Designing a minibinder for a phage tail fiber assembly protein

How can a helical binder cover a surface that mixes oily side chains with charges and exposed backbone, when every polar group it buries must give up its water? A 65-residue minibinder faces this problem on the probable tail fiber assembly protein of Acyrthosiphon pisum secondary endosymbiont phage 1.

Target sequence: MDCNRMVIMNSVNEETYYFGQRKLAWFAGSMKKDYIEAGSWDDKAKAVPYSVYREFALNPAPIGKTLGISEKGDPIWVDIPPKTKHQLITEAEDKKSGLMQGAREVISPLQDAIDLEMATQEETQKLTAWKRYRVLLNRLDTSNAPDIDWPKKPE

Starting binder: LNLTPEEKRRARKVLYAAAATVVGEMQDVSGRMNREGFTDALQEAYARLRELHDALEGLIAAVDA

Predicted starting complex, target first:
């Protein structure tokens, strides 16, 4: 007779997990009220066994796959769709916008120093380099994404 | 340590919220592995996140006891 059995603490395996079909997200059922109150509950969520939660939420997707939904509302691994031209252009535009903002933040105080006749020679040289960079950024045509020749950031 | 029912409820909320965040980060790292390759750095990041999720599950079980 084996007397080494221990009192098993409650585990998350007794929790009912839900797969959110609209959001491709995972919910603990005992927290449903809190999700609703926060506005994050998926009203199409489907209860799944813990083995399904473990497979699809806790394991990496197989190579070339991403999380998808079957016709029955179950999680499945699906092929990763290629990015559209529009998505590639949008990603490039976002990158350009971020780089333009970064350049403005460097240029602005250097320009103030020039305008106030307080700029050092080093500040003047830095301003020229960053203005050239910003000119090249502004001229970029993102419509040919992902084939874009990004100018090298100064320094 | 014996927790009151209110303390258990509050702890469960925090722990499940943390676990959901960790799952989201694991899914983001998995996406990066598909885009960038299964590098040692990304696999290590995934393993650390999985360990954190397992620890959070253990804490939830301890709170429920």
């Amino acid at each position: 007779m084996d007397c080494n059995r221990m009192v098993i603490m409650n585990s998350v395996n007794e929790e009912t997990y839900y797969f959110g079909q609209r959001k491709l997200a995972w919910f603990a059922g005992s927290m449903k009220k809190d999700y609703i109150e926060a506005g994050s509950w998926d009203d199409k969520a489907k209860a799944v066994p813990y083995s399904v939660y473990r497979e699809f939420a806790l394991n990496p997707a197989p190579i070339g796959k991403t999380l998808g939904i079957s016709e029955k509302g179950d999680p499945i691994w699906v092929d990763i769709p290629p990015k559209t031209k529009h998505q590639l252009i949008t990603e490039a535009e976002d990158k350009k916008s971020g780089l333009m903002q970064g350049a403005r933040e460097v240029i602005s105080p250097l320009q103030d120093a020039i305008d106030l006749e307080m700029a050092t020679q080093e500040e003047t040289q830095k301003l020229t380099a960053w203005k050239r960079y910003r000119v090249l950024l502004n001229r970029l045509d993102t419509s040919n994404a992902p084939d874009i020749d990004w100018p090298k950031k100064p320094e | 340590l014996n927790l009151t029912p209110e303390e258990k409820r509050r702890a469960r909320k925090v722990l499940y919220a943390a676990a959901a965040t960790v799952v989201g980060e694991m899914q983001d790292v998995s996406g990066r592995m598909n885009r960038e390759g299964f590098t040692d750095a990304l696999q290590e990041a995934y393993a650390r996140l999985r360990e954190l999720h397992d620890a959070l599950e253990g804490l939830i079980a301890a709170v429920d006891a």

All structures and binding outcomes here are computed predictions, not measurements. Each variant makes one or more swaps in the template, the best design so far, and is compared with it. Residues belong to the binder unless marked as the target's.

1. Q: What is the expected binding outcome of Ser30 to Trp with Arg50 to Asn? A: Probably greatly diminished binding. In the template, Ser30 hydrogen-bonds to the backbone of target Ala61, and Arg50 to that of target Leu58. The variant cannot be placed reliably, so its contacts offer no explanation.

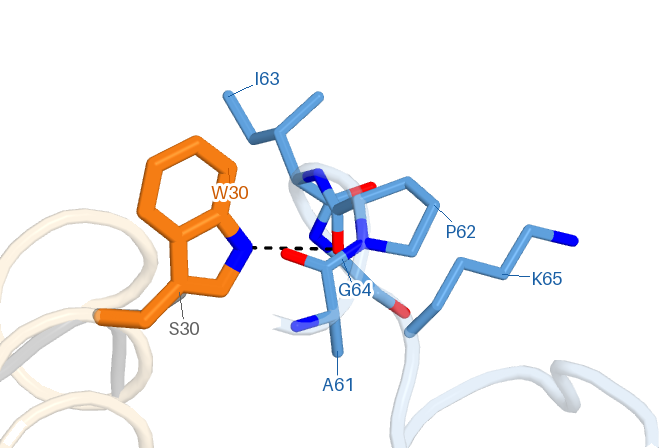
Ser30 to Trp is shown with the old side chain gray, the new one orange and target Ala61 through Lys65 blue. These views use one predicted model apiece and draw its polar contacts as dashes; only those that persist from model to model count as bonds in the text.

2. Q: Quick check on Val23 to Tyr, Gln27 to Tyr, His53 to Ile and Ala65 to Ile: gain, loss, or wash? A: A large predicted loss. Isoleucine cannot reproduce His53's hydrogen bond to target Tyr53, and the tyrosines might crowd target Ala57, but no dependable pose supports either explanation.

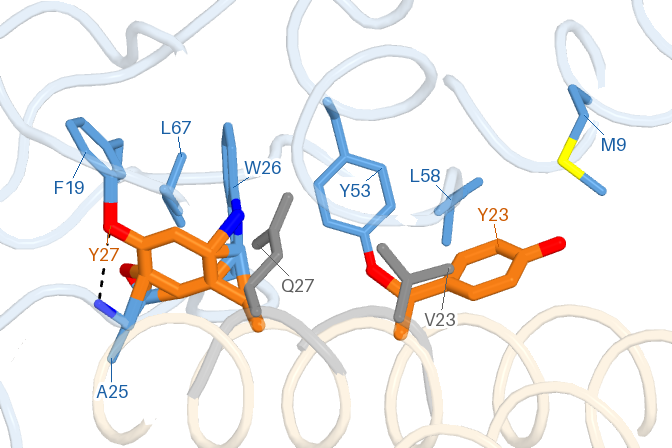
Gln27 to Tyr and Val23 to Tyr appear with target Trp26, Tyr53 and Leu67.

3. Q: Where does Ala19 to Ile with Glu44 to Ala stand against the template? A: Far ahead in predicted binding, and both swaps carry forward. On the first helix, Ile19 grazes target Tyr17 and Tyr53 where alanine has no lasting contact; position 44 stays unengaged. Elsewhere, Tyr16 gains a hydrogen bond to target Asn13, and Met33 meets target Pro60. Better overall seating is plausible, though neither swap is isolated.

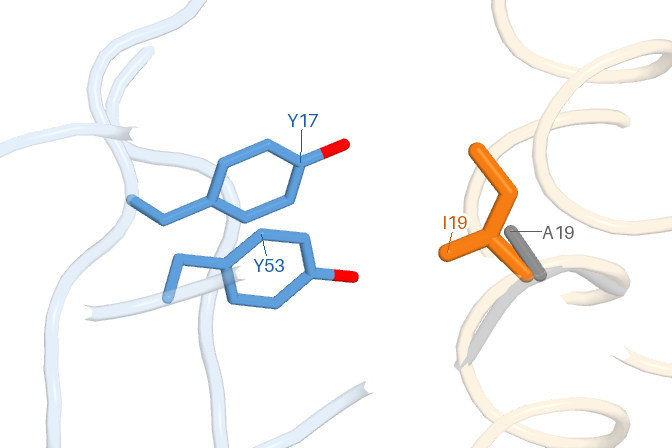
Ala19 to Ile appears with target Tyr17 and Tyr53.

4. Q: Would you expect Val23 to His, Ser30 to Asn, Tyr46 to Trp and His53 to Phe to destabilise the complex? A: Yes, likely severely. Asn30 keeps serine's contacts, and His23 hydrogen-bonds to target Tyr53 in place of His53. Positions 26 and 46 both lose hold of target Leu58, which may contribute.

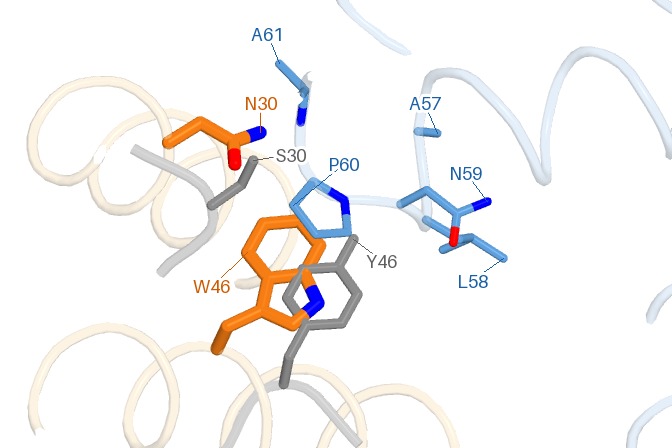
Tyr46 to Trp and Ser30 to Asn appear with target Ala57 through Ala61.

5. Q: What binding outcome is expected from Asn34 to Lys? A: Probably slightly diminished binding. Hydrogen bonds to the backbone of target Gly64 and Lys65 give way to bonding with target Thr66, and Ser30 loses its backbone bond. An amide, both donor and acceptor, seems better suited to this loop.

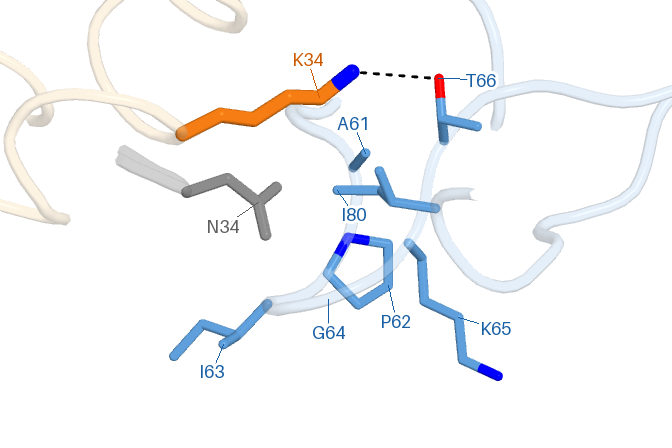
Asn34 to Lys appears with target Gly64, Lys65 and Thr66.

6. Q: Met26 to Leu: gain, loss, or wash? A: A predicted wash, so the template stays. Both side chains rest against target Leu58, suggesting that either supplies enough hydrophobic surface.

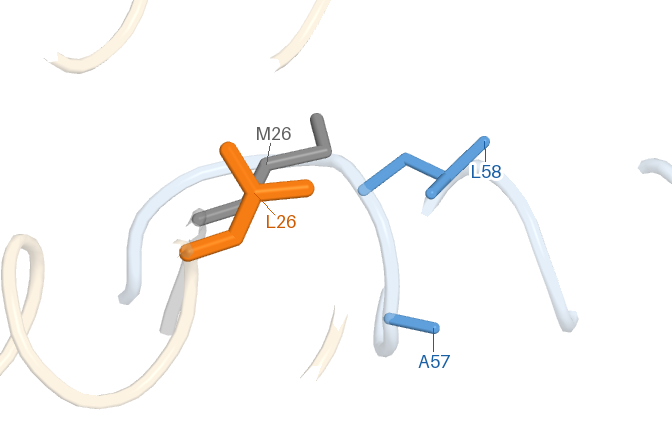
Met26 to Leu appears with target Ala57 and Leu58.

7. Q: Where does a variant with Met26 to Leu, Gln27 to Arg, Tyr46 to Phe and Ile60 to Val stand? A: Ahead in predicted binding; it becomes the template. Whereas Gln27 only brushes target Trp26, the longer Arg27 hydrogen-bonds to the backbone of target Leu24. Phe46 keeps the ring packing on target Leu58 through Pro60 without tyrosine's hydrogen bond, while Val60 loses touch with target Asn13. Arg27 is a plausible contributor, but only the neutral Leu26 swap is tested alone.

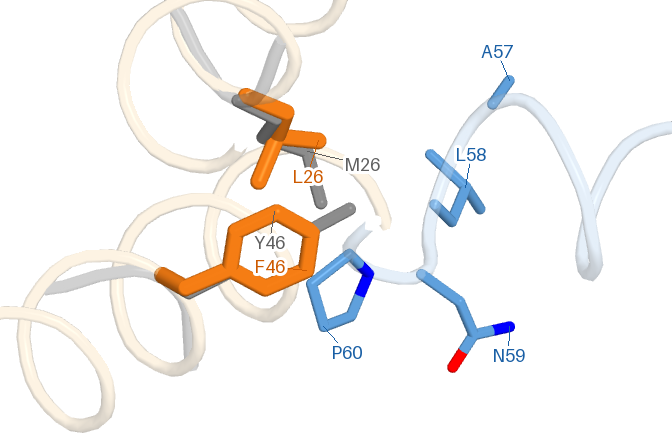
Tyr46 to Phe and Met26 to Leu appear with target Ala57 through Pro60.

8. Q: Would Lys13 to Ile, Ala17 to Asp, Phe38 to Trp and Glu51 to Gln destabilise the complex? A: No, stability likely stays about the same, and the template is kept. Ile13 still meets target Met31, and Trp38, in the binder's loop, still covers target Pro60 and Ile63. Positions 17 and 51 remain unengaged.

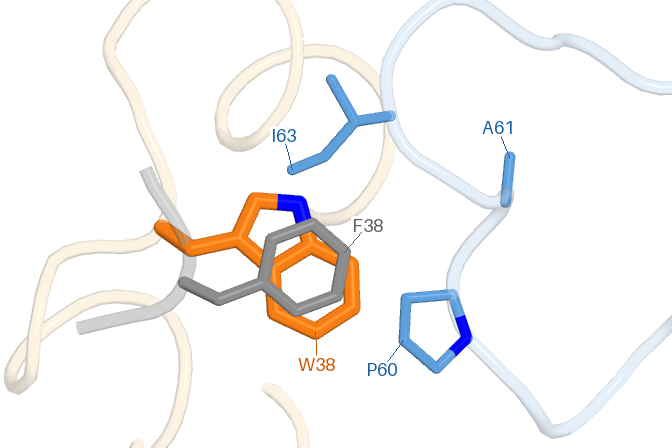
Phe38 to Trp appears with target Pro60, Ala61 and Ile63.

9. Q: What is the expected outcome of Glu57 to Ile? A: Probably unchanged binding, and the swap is not kept. On the second helix, Glu57 hydrogen-bonds to target Asn13, Tyr17 and Tyr50, whereas isoleucine hardly reaches the surface. Those bonds may only just repay the cost of stripping water from glutamate.

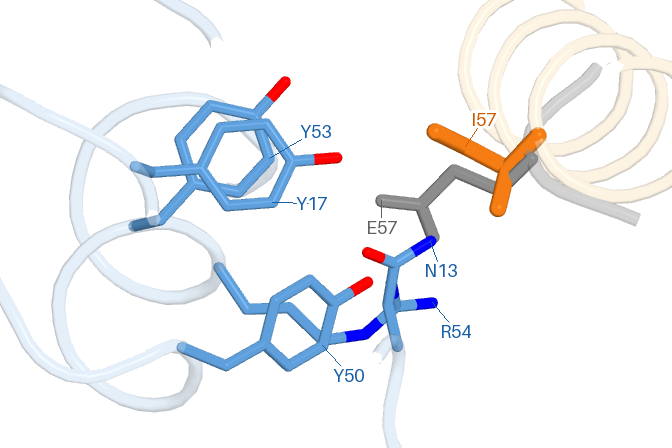
Glu57 to Ile appears with target Asn13, Tyr17 and Tyr50.

10. Q: Where does Ala62 to Glu stand relative to the template? A: Slightly ahead in predicted binding, and it carries forward. Neither residue, near the second helix's end, steadily touches the target. A salt bridge from Lys13 to target Asp34 appears as one from Arg12 to target Glu15 disappears, so contacts do not clearly explain the gain.

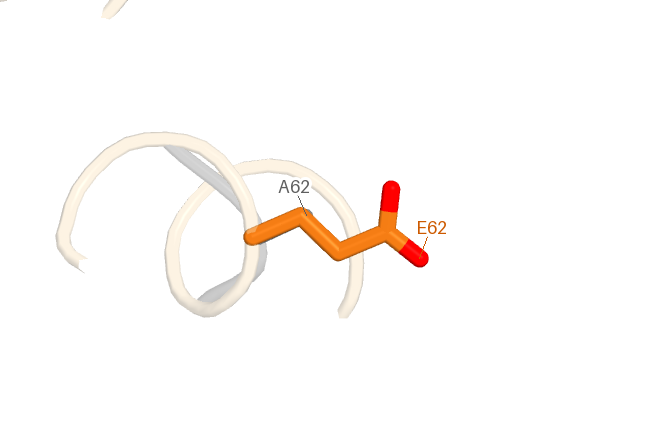
Ala62 to Glu has no target residue close enough to draw.

11. Q: Asn34 to Leu with Arg50 to His: ahead, behind, or level? A: Behind in predicted binding. His50 retains arginine's backbone bond to target Leu58 and adds bonds to target Asn4 and Arg54. Leucine's side chain cannot replace Asn34's bonds to the backbone of target Pro62, Gly64 and Lys65, and Arg27 and Ser30 lose their backbone bonds too. These losses may outweigh the additions.

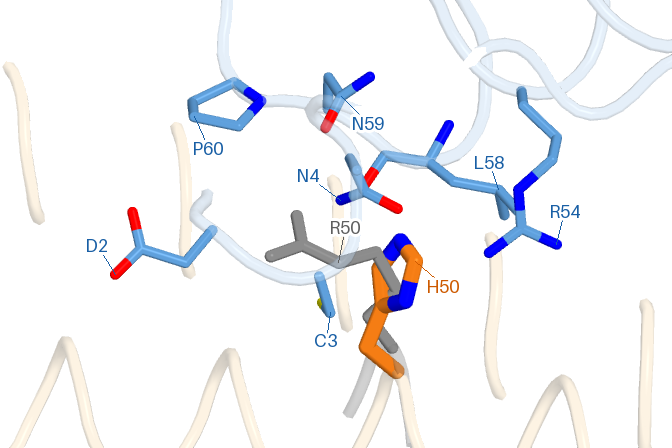
Arg50 to His appears with target Asn4, Arg54 and Leu58.

12. Q: Would you expect Asn34 to Ile with His53 to Val to destabilise the complex? A: Yes, likely by a wide margin. Hydrocarbon replaces the groups that hydrogen-bond to the target's loop backbone and to target Tyr53. Either loss could matter, but the modelled placement is too uncertain to tell.

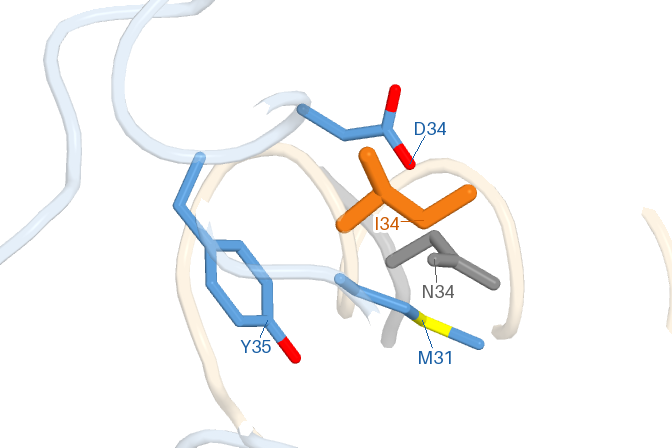
Asn34 to Ile appears with target Met31, Asp34 and Tyr35.

13. Q: What is expected from Arg27 to Gln, Ser30 to Asp, Phe38 to Tyr and His53 to Tyr? A: Probably greatly diminished binding. Gln27 drops the backbone bond to target Leu24, and Tyr16 loses its bonds to target Asn13 and Glu15. Positions 30 and 53 keep their hydrogen bonds, while Tyr38 trades packing on target Pro60 for a bond to target Ala61. Burying Asp30's charge may also cost, but no swap is isolated.

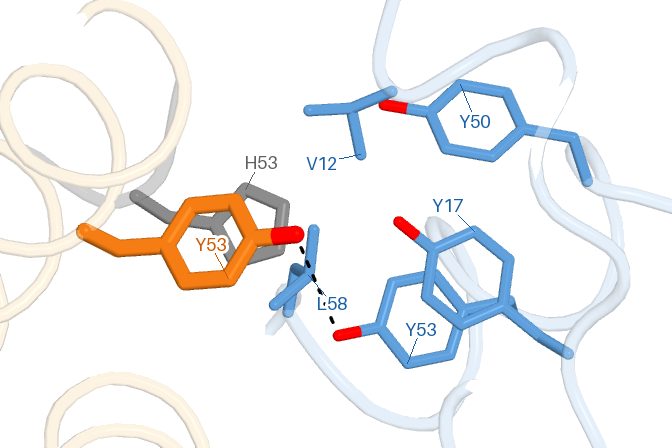
His53 to Tyr appears with target Tyr50, Tyr53 and Leu58.

14. Q: Quick check on Lys13 to Ile, Val23 to Trp, Arg50 to Lys and Gly58 to Met: gain, loss, or wash? A: A predicted wash, leaving the template in place. Trp23 extends valine's contact with target Trp26 to target Tyr17, Phe27 and Tyr53. Lys50 keeps the backbone bond, Ile13 gives up a salt bridge, and Met58 stays peripheral. More contact need not mean a better design.

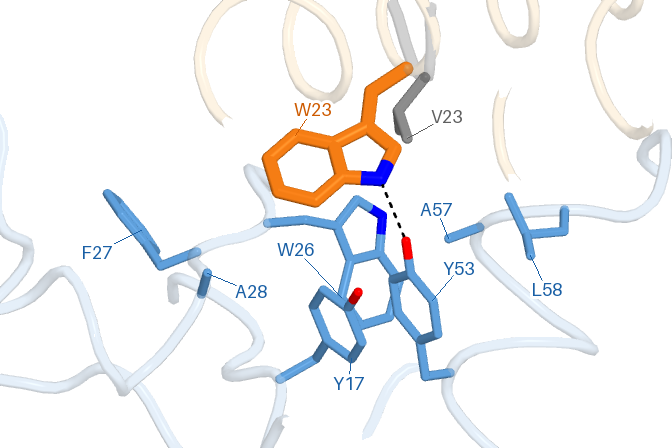
Val23 to Trp appears with target Tyr17, Trp26, Phe27 and Tyr53.

15. Q: Where does Arg27 to Leu stand against the template? A: Far behind in predicted binding. The backbone bond to target Leu24 vanishes, leucine settles on target Ala57, and the binder shifts. Earlier templates manage with glutamine and no such bond, so the oily replacement may itself help draw the helix out of place.

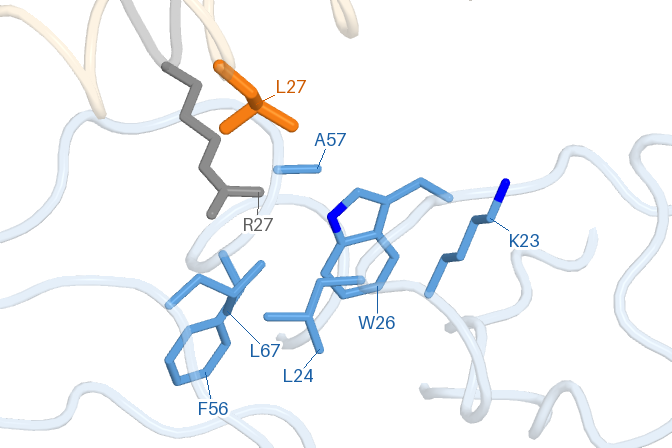
Arg27 to Leu appears with target Leu24, Trp26 and Ala57.

16. Q: Would Asn34 to Gln with Arg50 to Lys destabilise the complex? A: No, stability is likely unchanged, and neither swap is kept. Gln34 still bonds to the loop backbone, now at target Ala61, Pro62 and Gly64, and Lys50 to that of target Leu58. Preserving this chemistry seems to matter more than exact length.

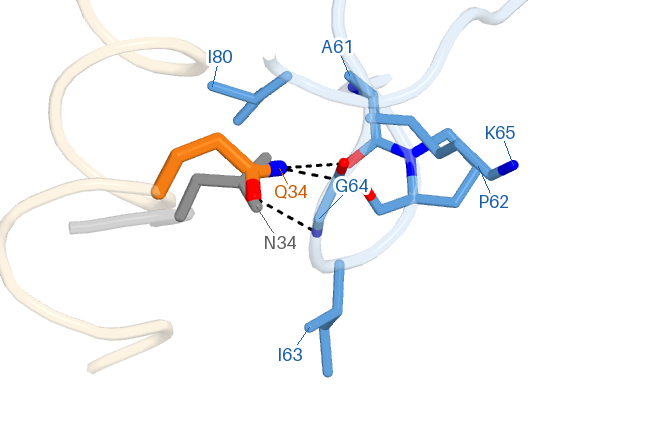
Asn34 to Gln appears with target Ala61 through Lys65.

17. Q: What is the expected outcome of Arg50 to Thr with Glu57 to Met? A: Probably diminished binding. The short Thr50 loses the backbone bond to target Leu58, while Met57 exchanges hydrogen bonds for packing on target Val12 and Tyr17. Since position 57 tolerates isoleucine, threonine is the likelier cause, though unproven.

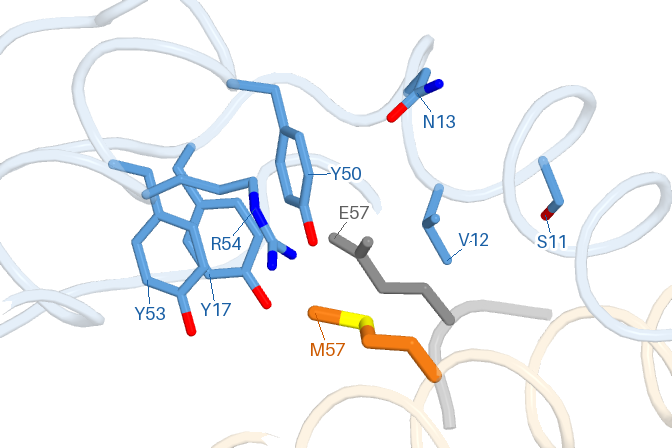
Glu57 to Met appears with target Val12, Tyr17 and Tyr50.

18. Q: Lys13 to Ile with Phe38 to Trp: gain, loss, or wash? A: A predicted wash, so the template stands. Both positions keep their packing partners. Arg9 takes over Lys13's salt bridge to target Asp34, perhaps compensating.

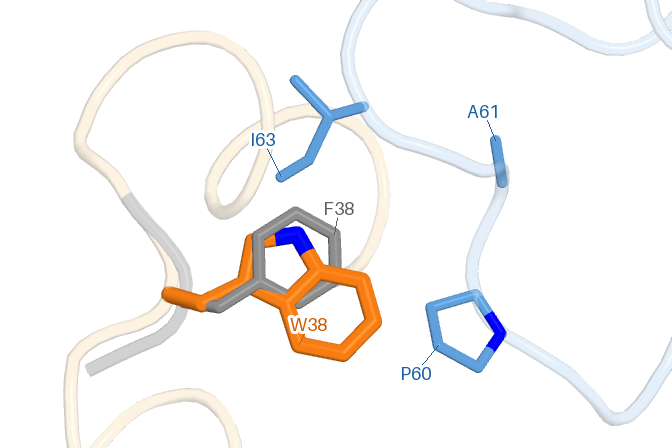
Phe38 to Trp appears with target Pro60 and Ile63.

19. Q: Where does a variant with Lys13 to Ile, Asn34 to Gln, Phe38 to Trp and Ala41 to Glu stand? A: Level in predicted binding, and it is not adopted. Packing on target Met31, Pro60 and Ile63 persists, Gln34 maintains backbone bonding, and position 41 remains unengaged.

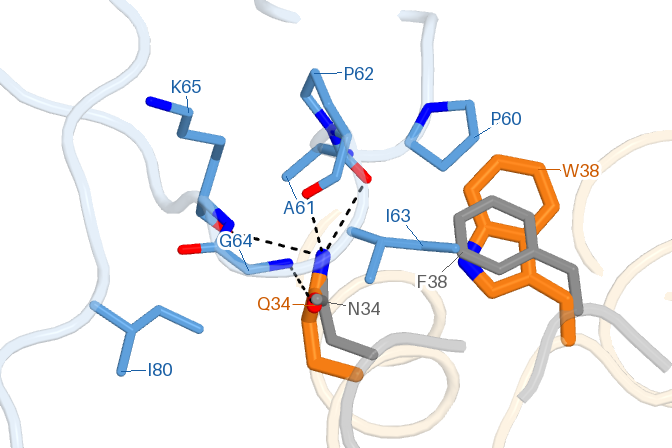
Asn34 to Gln and Phe38 to Trp appear with target Pro60 through Lys65.

The best design overall is variant 10, predicted to bind far better than the start. It carries Ile19, Leu26, Arg27, Ala44, Phe46, Val60 and Glu62.

Final binder: LNLTPEEKRRARKVLYAAIATVVGELRDVSGRMNREGFTDALQAAFARLRELHDALEGLVAEVDA

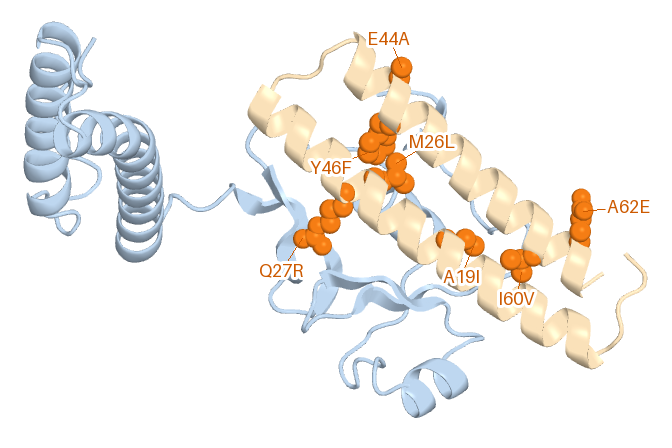
The final complex shows the target pale blue, the binder pale orange and side chains changed from the start as orange spheres.

What does this target want? The predictions favor hydrophobic cover for target Leu58, Pro60 and Ile63: leucine or methionine at 26, Met33, and aromatic rings at 38 and 46. Tyr16 and His53 add both packing and hydrogen bonds, and Ile19 is favored together with Ala44.

They also favor side chains that hydrogen-bond to the target's backbone: arginine at 27, a small serine at 30, an amide at 34, and arginine or lysine at 50. Positions 13 and 57 tolerate isoleucine. The predictions argue strongly against leucine at 27 and mildly against lysine at 34. They also discourage hydrophobic residues at 34, shorter ones at 50, and replacing Ser30 or His53, although that evidence comes only from combined swaps.